A protein surface built largely from strands is an awkward thing to grip. Exposed backbone and polar side chains are already content in water, so a binder has to repay each hydrogen bond it displaces while finding enough nonpolar surface to rest against. The site here, on a putative N-acetyltransferase from Rubrivivax, adds neighbouring helices that mix charged and greasy residues.

The target sequence: MPDRAPLLATRPATEQDLPWLALLRHGPDAAPPDGEALAALRVLLDGGAIVLVDGLPGGLLRVHRGSRDWAIQQVQLLPQYRRAGIGSRLIAEVLAEARRDGARVSLSVLKTNPALSLYERLGFTITAECENGYSMRAV

The starting binder, a nanobody: EVQLVESGGGLVQAGGSLGLSCSASGLSNFNYEMGWYRQAPGKQREFVARIFFGDFTNYADTVKGRFTISRDNAKNTVYLQMNSLKPEDTAVYYCSSNVDMGDYYWGQGTLVTVSS

A model of the two together, with the target as the first chain:
Amino acid sequence: MPDRAPLLATRPATEQDLPWLALLRHGPDAAPPDGEALAALRVLLDGGAIVLVDGLPGGLLRVHRGSRDWAIQQVQLLPQYRRAGIGSRLIAEVLAEARRDGARVSLSVLKTNPALSLYERLGFTITAECENGYSMRAV
Amino acid sequence: EVQLVESGGGLVQAGGSLGLSCSASGLSNFNYEMGWYRQAPGKQREFVARIFFGDFTNYADTVKGRFTISRDNAKNTVYLQMNSLKPEDTAVYYCSSNVDMGDYYWGQGTLVTVSS
């Protein structure tokens, strides 16, 4: 049967999403976060959006939107949504939004991350290199 | 295991300056985004600054022009120079690292108190 592209949408992450975000980040058996763990988890709400796949929560997209310099901070999908082109579609939408706003987009990636070639195809080029990783930018 | 250790916090008068540093140790993988967050009493932890490899940096609007982040890649150390400090900058400052757009690692924090 032919695959169809899922409907993708995002909505801002809120406090009500923290239990789901804990599951996304730490797995279904994670204890409820407290104290320091909760404070760290709340960081995801700043610039964070819940990725909806056919209307259901399927991931987190977190983007810092400065005036002319944006950074993709997190792109994390539930395992069943990986390798379906969803990640590339999400990043392509961020690039389109940034272009409209006259902003460039940066991200960091490990050298061993299989998504490196995907980022290059989307228009990112390497701007800096360290022992284990790259900084990349798209205009 | 990854450890991030902040230092340089203390008491300073408004208008003054303070430099923070953060050393990363215990790494099996290099973390290549480094940054600073802060948390004031009764408030949520908020972004302050981050640095990628090379010269690319981001700043929160509330600190832009006053704070400067930098790093020494050979030492796996990140610095935060804070100038023109205001009482509103009083907070525990946390060093952070993010690898591969994945999980954040956090230090224990260092307290900065800015008196008026």

Residues are numbered sequentially along each chain, without an antibody numbering scheme, and CDR1 to CDR3 are the nanobody's variable loops. Every structure and outcome below is computed by a structural model, so the effects are plausible predictions that no experiment has checked. Each trial modifies the baseline, meaning the best design so far.

## Trial 1: E33N and F52I

With E33N in CDR1 and F52I in CDR2, the model finds the nanobody far less likely to bind. Binder F52 originally lies against target A71, L107 and S108, while binder E33 only grazes the surface. The variant has no reliable placement. Losing the broad aromatic face may be the cause, but the two substitutions cannot be separated.

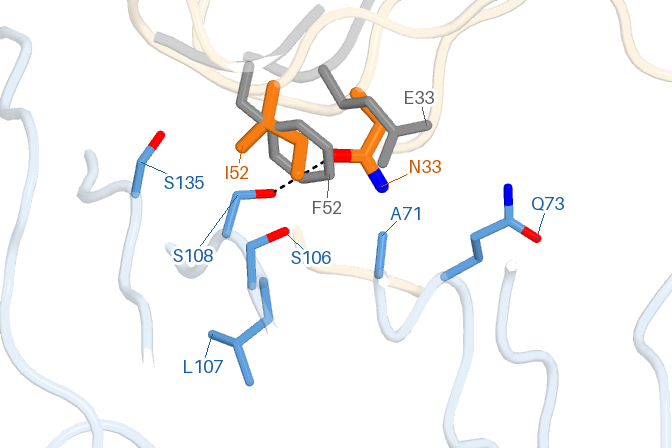
F52I and E33N near target A71, Q73, L107 and S108, with old side chains in gray, new ones in orange and target residues in blue. Only one of the repeated predictions is pictured each time, with dashes for its possible hydrogen bonds; the text counts only contacts that most of the models share.

## Trial 2: Y32L and R50K

Y32L in CDR1 and R50K in CDR2 leave the predicted chance of binding about the same. Leucine keeps the tyrosine's contacts with target C130 and G133, and binder E33 takes over at target S108. Lysine gives up a hydrogen bond to target Q73 but also avoids a close approach to the like charge of target R62. Gains and losses may cancel, and the starting design remains the baseline.

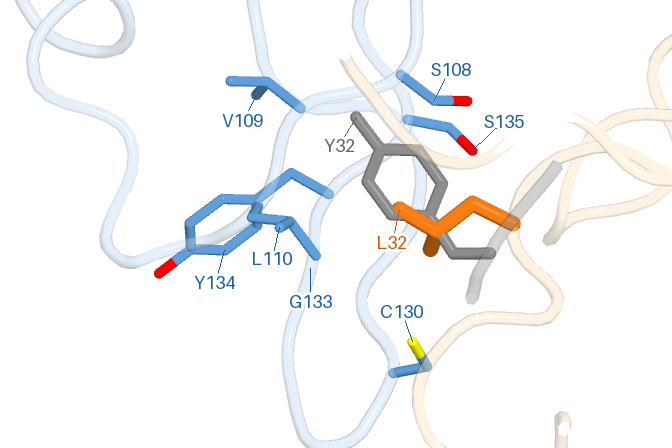
Y32L beside target S108, C130 and G133.

## Trial 3: Y59L and D100I

Pairing Y59L in CDR2 with D100I in CDR3 makes binding much less likely, by the model, which cannot settle on a complex. Binder Y59 hardly meets the target, whereas binder D100 hydrogen bonds to target N113 and the backbone of target L110. An isoleucine side chain can make neither bond, so D100I is the stronger suspect.

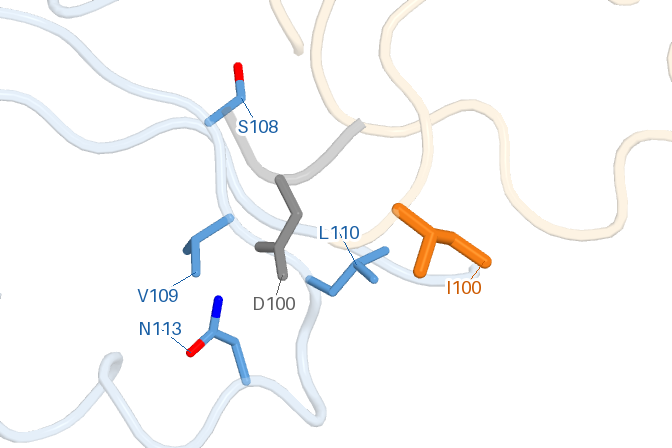
D100I laid onto the earlier pose, near target L110 and N113.

## Trial 4: F53P and M101L

F53P in CDR2 and M101L in CDR3 give a design that the model considers far more likely to bind. Both enter the baseline.

Binder F53 spreads over target A128, C130 and G133 through S135, while the compact proline sits against target L107 instead. The backbone hydrogen bond to target S135 passes to binder N31. Leucine at 101 loses methionine's reach to target Y119 but stays against target I72, Q74 and L107, and its backbone now hydrogen bonds to that of target V75. Elsewhere, binder R50 trades target Q73 for a salt bridge with target D46.

Proline and leucine are both less flexible than the residues they replace, and they may help the loops settle into a better fit. Neither can be credited alone.

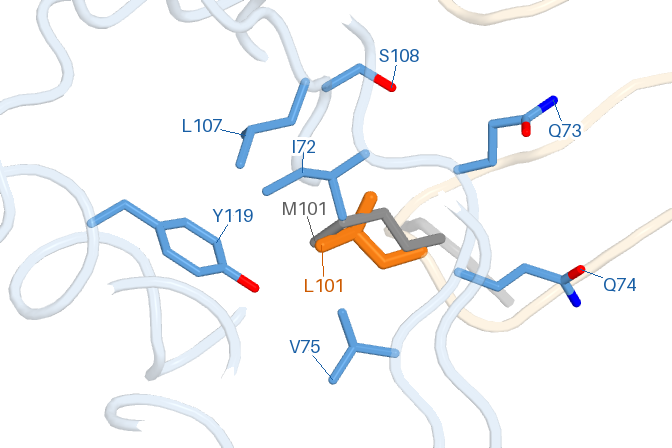
M101L among target I72, Q74, V75, L107 and Y119.

## Trial 5: Y32N and G54P

The modelled likelihood of binding falls sharply with Y32N in CDR1 and G54P in CDR2. In the baseline, binder Y32 just brushes target S108 and binder G54 has no lasting contact. The variant yields no dependable structure, and lost contacts do not explain why. A change in loop shape is one possibility.

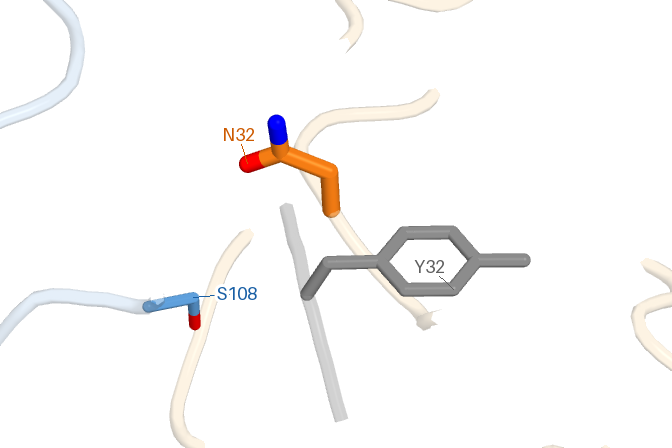
Y32N next to target S108.

## Trial 6: L27T and F52W

A nanobody carrying L27T in CDR1 and F52W in CDR2 is much less likely to bind, according to the model. Binder L27 is peripheral, but binder F52 now nestles against target H64, A71 and Q73. Tryptophan may be too bulky for that space, though there is no trustworthy pose in which to check.

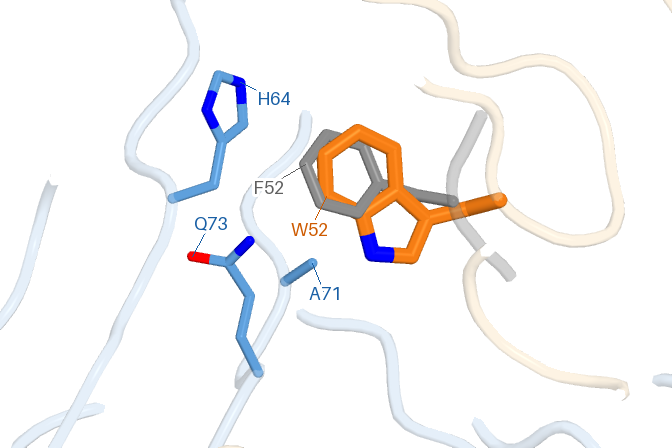
F52W superimposed on the earlier pose, with target H64, A71 and Q73.

## Trial 7: N29M and Y104Q

N29M in CDR1 together with Y104Q in CDR3 leaves predicted binding far less likely, with no clear docking position. At this stage both original residues touch lightly, binder N29 at target C130 and binder Y104 around target V43 and R62. The tyrosine may fill space or support its loop, but such faint contacts do not account for the drop.

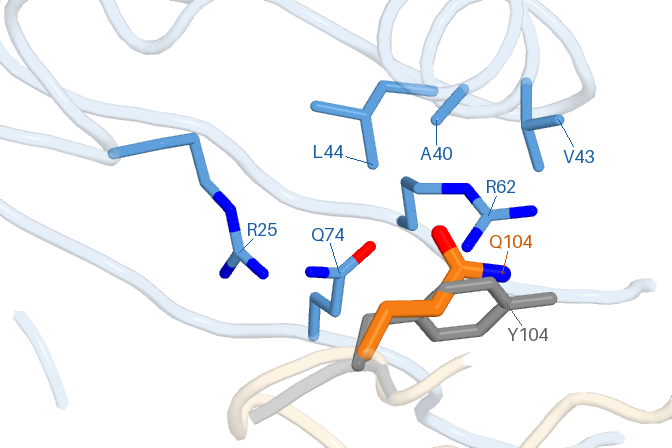
Y104Q laid onto the earlier pose, near target R25, V43, R62 and Q74.

## Trial 8: M34T

On its own, M34T in CDR1 makes the design much less likely to bind in the model, and its placement becomes uncertain. Binder M34 has no stable contact with the target. This position usually points into a nanobody's core, so a shorter, more polar threonine could undermine the loop from beneath.

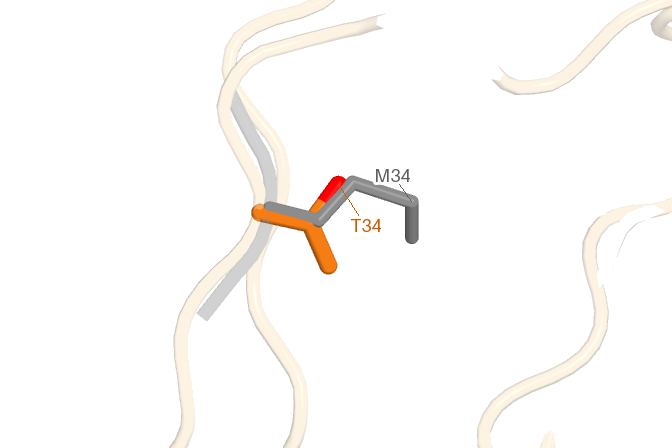
M34T, with no target residue close enough to be drawn.

## Trial 9: N58D and N98L

The model rates binding more likely after N58D in CDR2 and N98L in CDR3, and both are carried forward. Aspartate at 58 rests on target H64 just as asparagine does, and its charge may suit the histidine. At 98, a hydrogen bond to the backbone of target Q73 gives way to leucine packing against target Q73 and Q74, while binder E33 stops packing on that same Q73.

Glutamine has a polar tip but a nonpolar stem, so it can make a reasonable partner for leucine. Either substitution, or both, could supply the gain.

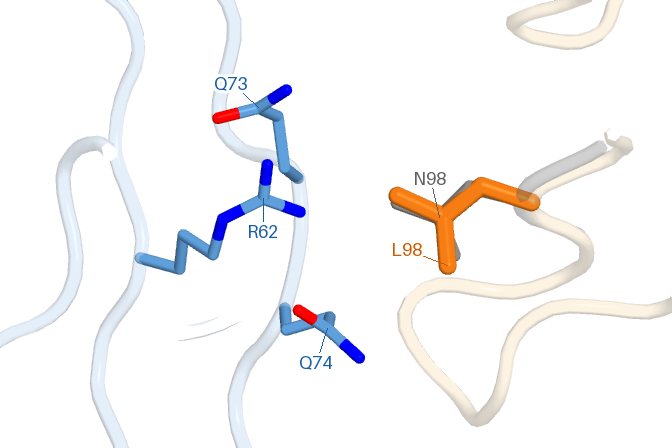
N98L beside target R62, Q73 and Q74.

## Trial 10: F56Y and L98V

F56Y in CDR2 and L98V in CDR3 greatly reduce the computed likelihood of binding. Tyrosine keeps the phenylalanine's contact with target D69 but loses target W70, and the shorter valine scarcely reaches target Q73 and Q74. Binder P53 also comes away from target L107. Two chemically modest changes appear to loosen the packing in several places.

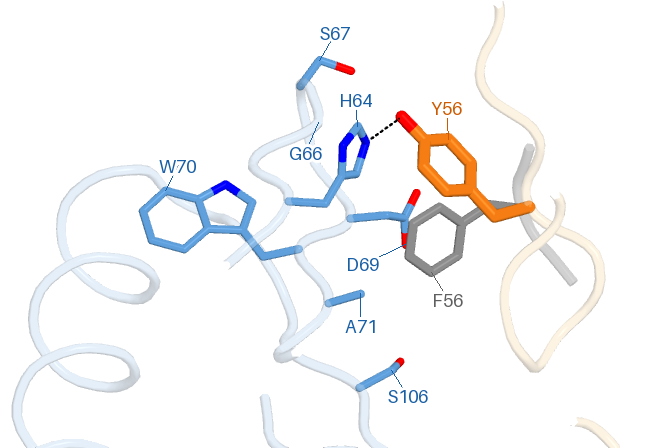
F56Y near target H64, D69 and W70.

## Trial 11: G54P

Made alone, G54P in CDR2 is enough to leave the nanobody far less likely to bind, by the model. Binder G54 only skims target S135 and R137, yet the variant finds no convincing pose. Glycine can adopt backbone angles that proline's ring forbids, and this turn probably needs them.

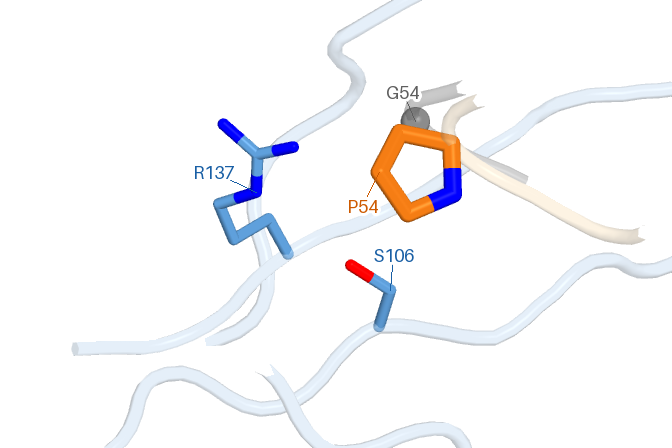
G54P near target S106 and R137.

## Trial 12: Y32F and P53I

With Y32F in CDR1 and P53I in CDR2, binding is predicted to be much less likely. The new phenylalanine extends beyond target S108 to A71, S106 and L107. Isoleucine leaves the proline's place on target L107 and S108 for target S135, and binder N31 loses its hydrogen bond there. Wider contact at one position seems to come at the expense of its neighbours.

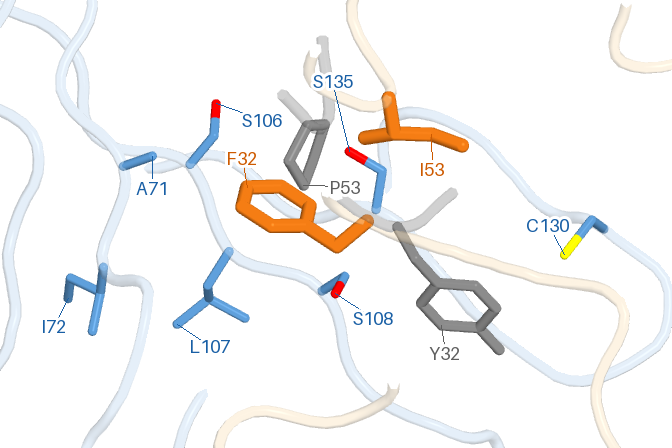
Y32F and P53I among target A71, L107, S108 and S135.

## Trial 13: F52Q and Y104Q

F52Q in CDR2 and Y104Q in CDR3 produce a variant far less likely to bind, in the model's estimate, and it cannot be placed reliably. Binder F52 covers target H64, A71 and Q73, while binder Y104 now leans on target V43 and hydrogen bonds to target R62. Flexible, polar glutamine is probably a poor stand-in for one or both rings.

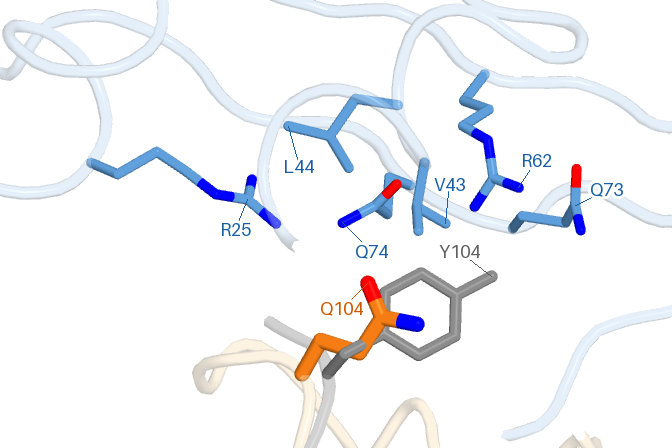
Y104Q superimposed on the earlier pose, near target V43, L44 and R62.

## Trial 14: Y32N

Y32N in CDR1, this time by itself, makes the nanobody more likely to bind according to the model, and joins the baseline. Asparagine retains little of the tyrosine's packing against target S108, but binder F30 gains contact with target L110 and G133. The smaller side chain may make room for that nearby ring.

This result and trial 11 point to G54P as the problem in trial 5, although the baseline has changed since then. A useful substitution can be hidden by its partner.

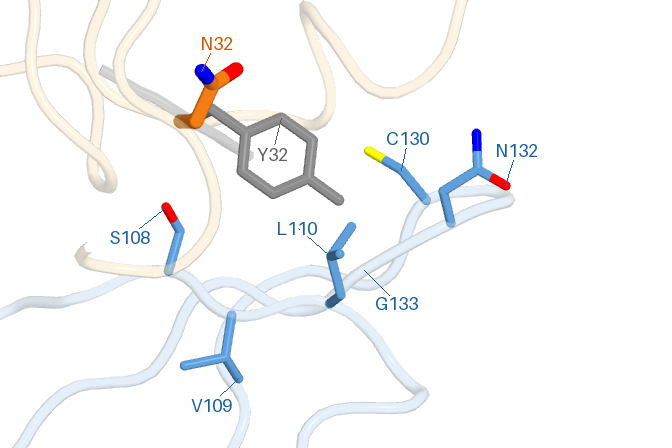
Y32N near target S108, L110, C130 and G133.

## Trial 15: G54H and F56L

Two CDR2 substitutions, G54H and F56L, make predicted binding far less likely. Histidine adds a hydrogen bond to target T127 and presses on target R137, which glycine only grazes. However, leucine loses the ring's contact with target W70, binder P53 lifts off target L107 and S108, and binder L98 leaves target Q74. New contacts at the rim apparently fail to repay the lost packing.

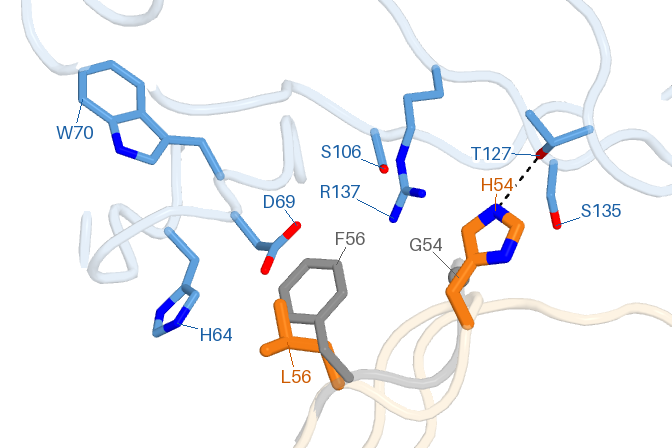
F56L and G54H with target D69, W70, T127 and R137.

## Trial 16: F30D and P53Y

The model judges a design with F30D in CDR1 and P53Y in CDR2 much less likely to bind, and offers no firm pose. Binder F30 lies across target S108, L110, C130 and G133, an uncharged patch where burying aspartate should be costly. Tyrosine may also overfill the proline's place on target L107 and S108.

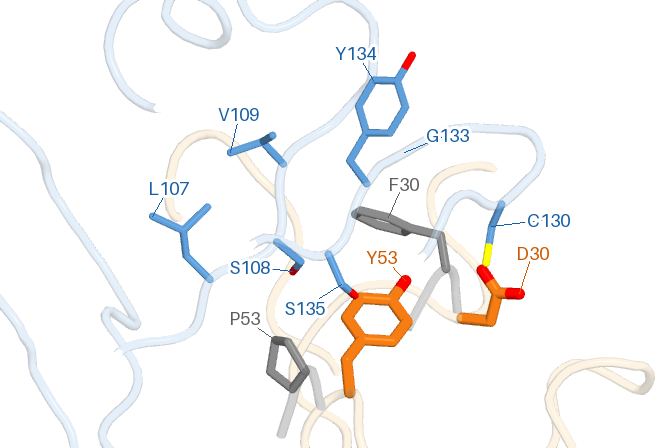
P53Y and F30D laid onto the earlier pose, near target L107, S108, C130 and G133.

## Trial 17: E33D and F56Y

After E33D in CDR1 and F56Y in CDR2, binding is far less likely by the model, and the arrangement of the complex is unresolved. Binder E33 hydrogen bonds to target Q73, which the shorter aspartate may not reach. Binder F56 rests on target D69 and W70, where an added hydroxyl may be unwelcome, as trial 10 also suggests. Neither substitution is tested alone.

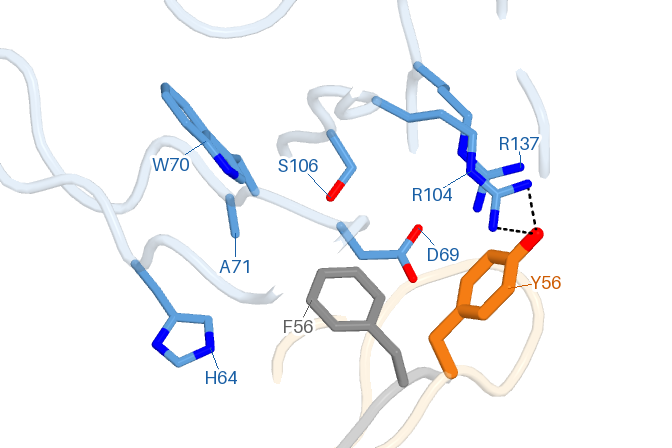
F56Y beside target D69, W70 and A71.

## What this target wants from a binder

The best design is the baseline from trial 14, carrying Y32N, F53P, N58D, N98L and M101L. The model places it confidently and finds it far more likely to bind than the starting nanobody.

Its sequence: EVQLVESGGGLVQAGGSLGLSCSASGLSNFNNEMGWYRQAPGKQREFVARIFPGDFTDYADTVKGRFTISRDNAKNTVYLQMNSLKPEDTAVYYCSSLVDLGDYYWGQGTLVTVSS

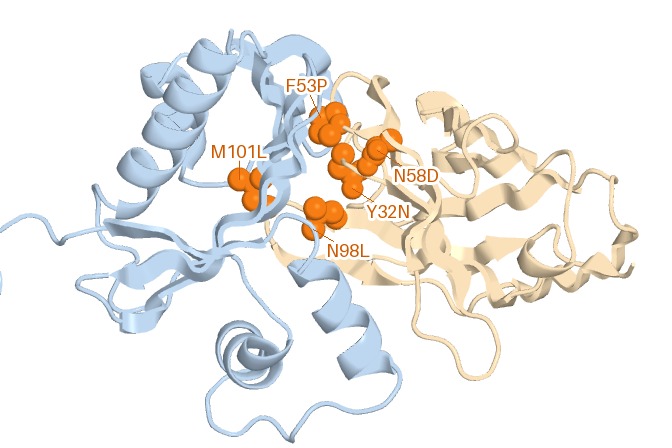
The whole final complex, with the target in pale blue, the binder in pale orange and side chains that differ from the start as orange spheres.

The predictions favor closely fitted nonpolar side chains across the target's strands. Binder L98 and L101 cover the stretch from target I72 to Q74, and compact binder P53 sits on target L107 and S108. Phenylalanine suits binder position 30 against target L110 and C130, position 52 against target H64 and A71, and position 56 against target D69 and W70. A small polar residue at binder position 32 appears to let the ring at 30 settle.

Around that packing, the favored design matches polar groups. Binder E33 hydrogen bonds to target Q73, binder D100 to target L110 and N113, and binder Y104 to target R62, while binder D58 meets target H64. Binder R45, R50 and D103 form salt bridges with target E36, D46 and R25 respectively, and the nanobody's framework residues Y37 and W106 cover target V43, though no trial isolates their contributions.

The clearest things to avoid, by the model, are proline at binder position 54 and threonine at 34, both at positions that hardly meet the target. Paired substitutions also argue, less firmly, against replacing the interface rings, shortening binder E33 or L98, enlarging binder P53, or removing the polar group of binder D100. Overall, the predictions favor side chains that let the loops fit together over those that simply add contacts of their own.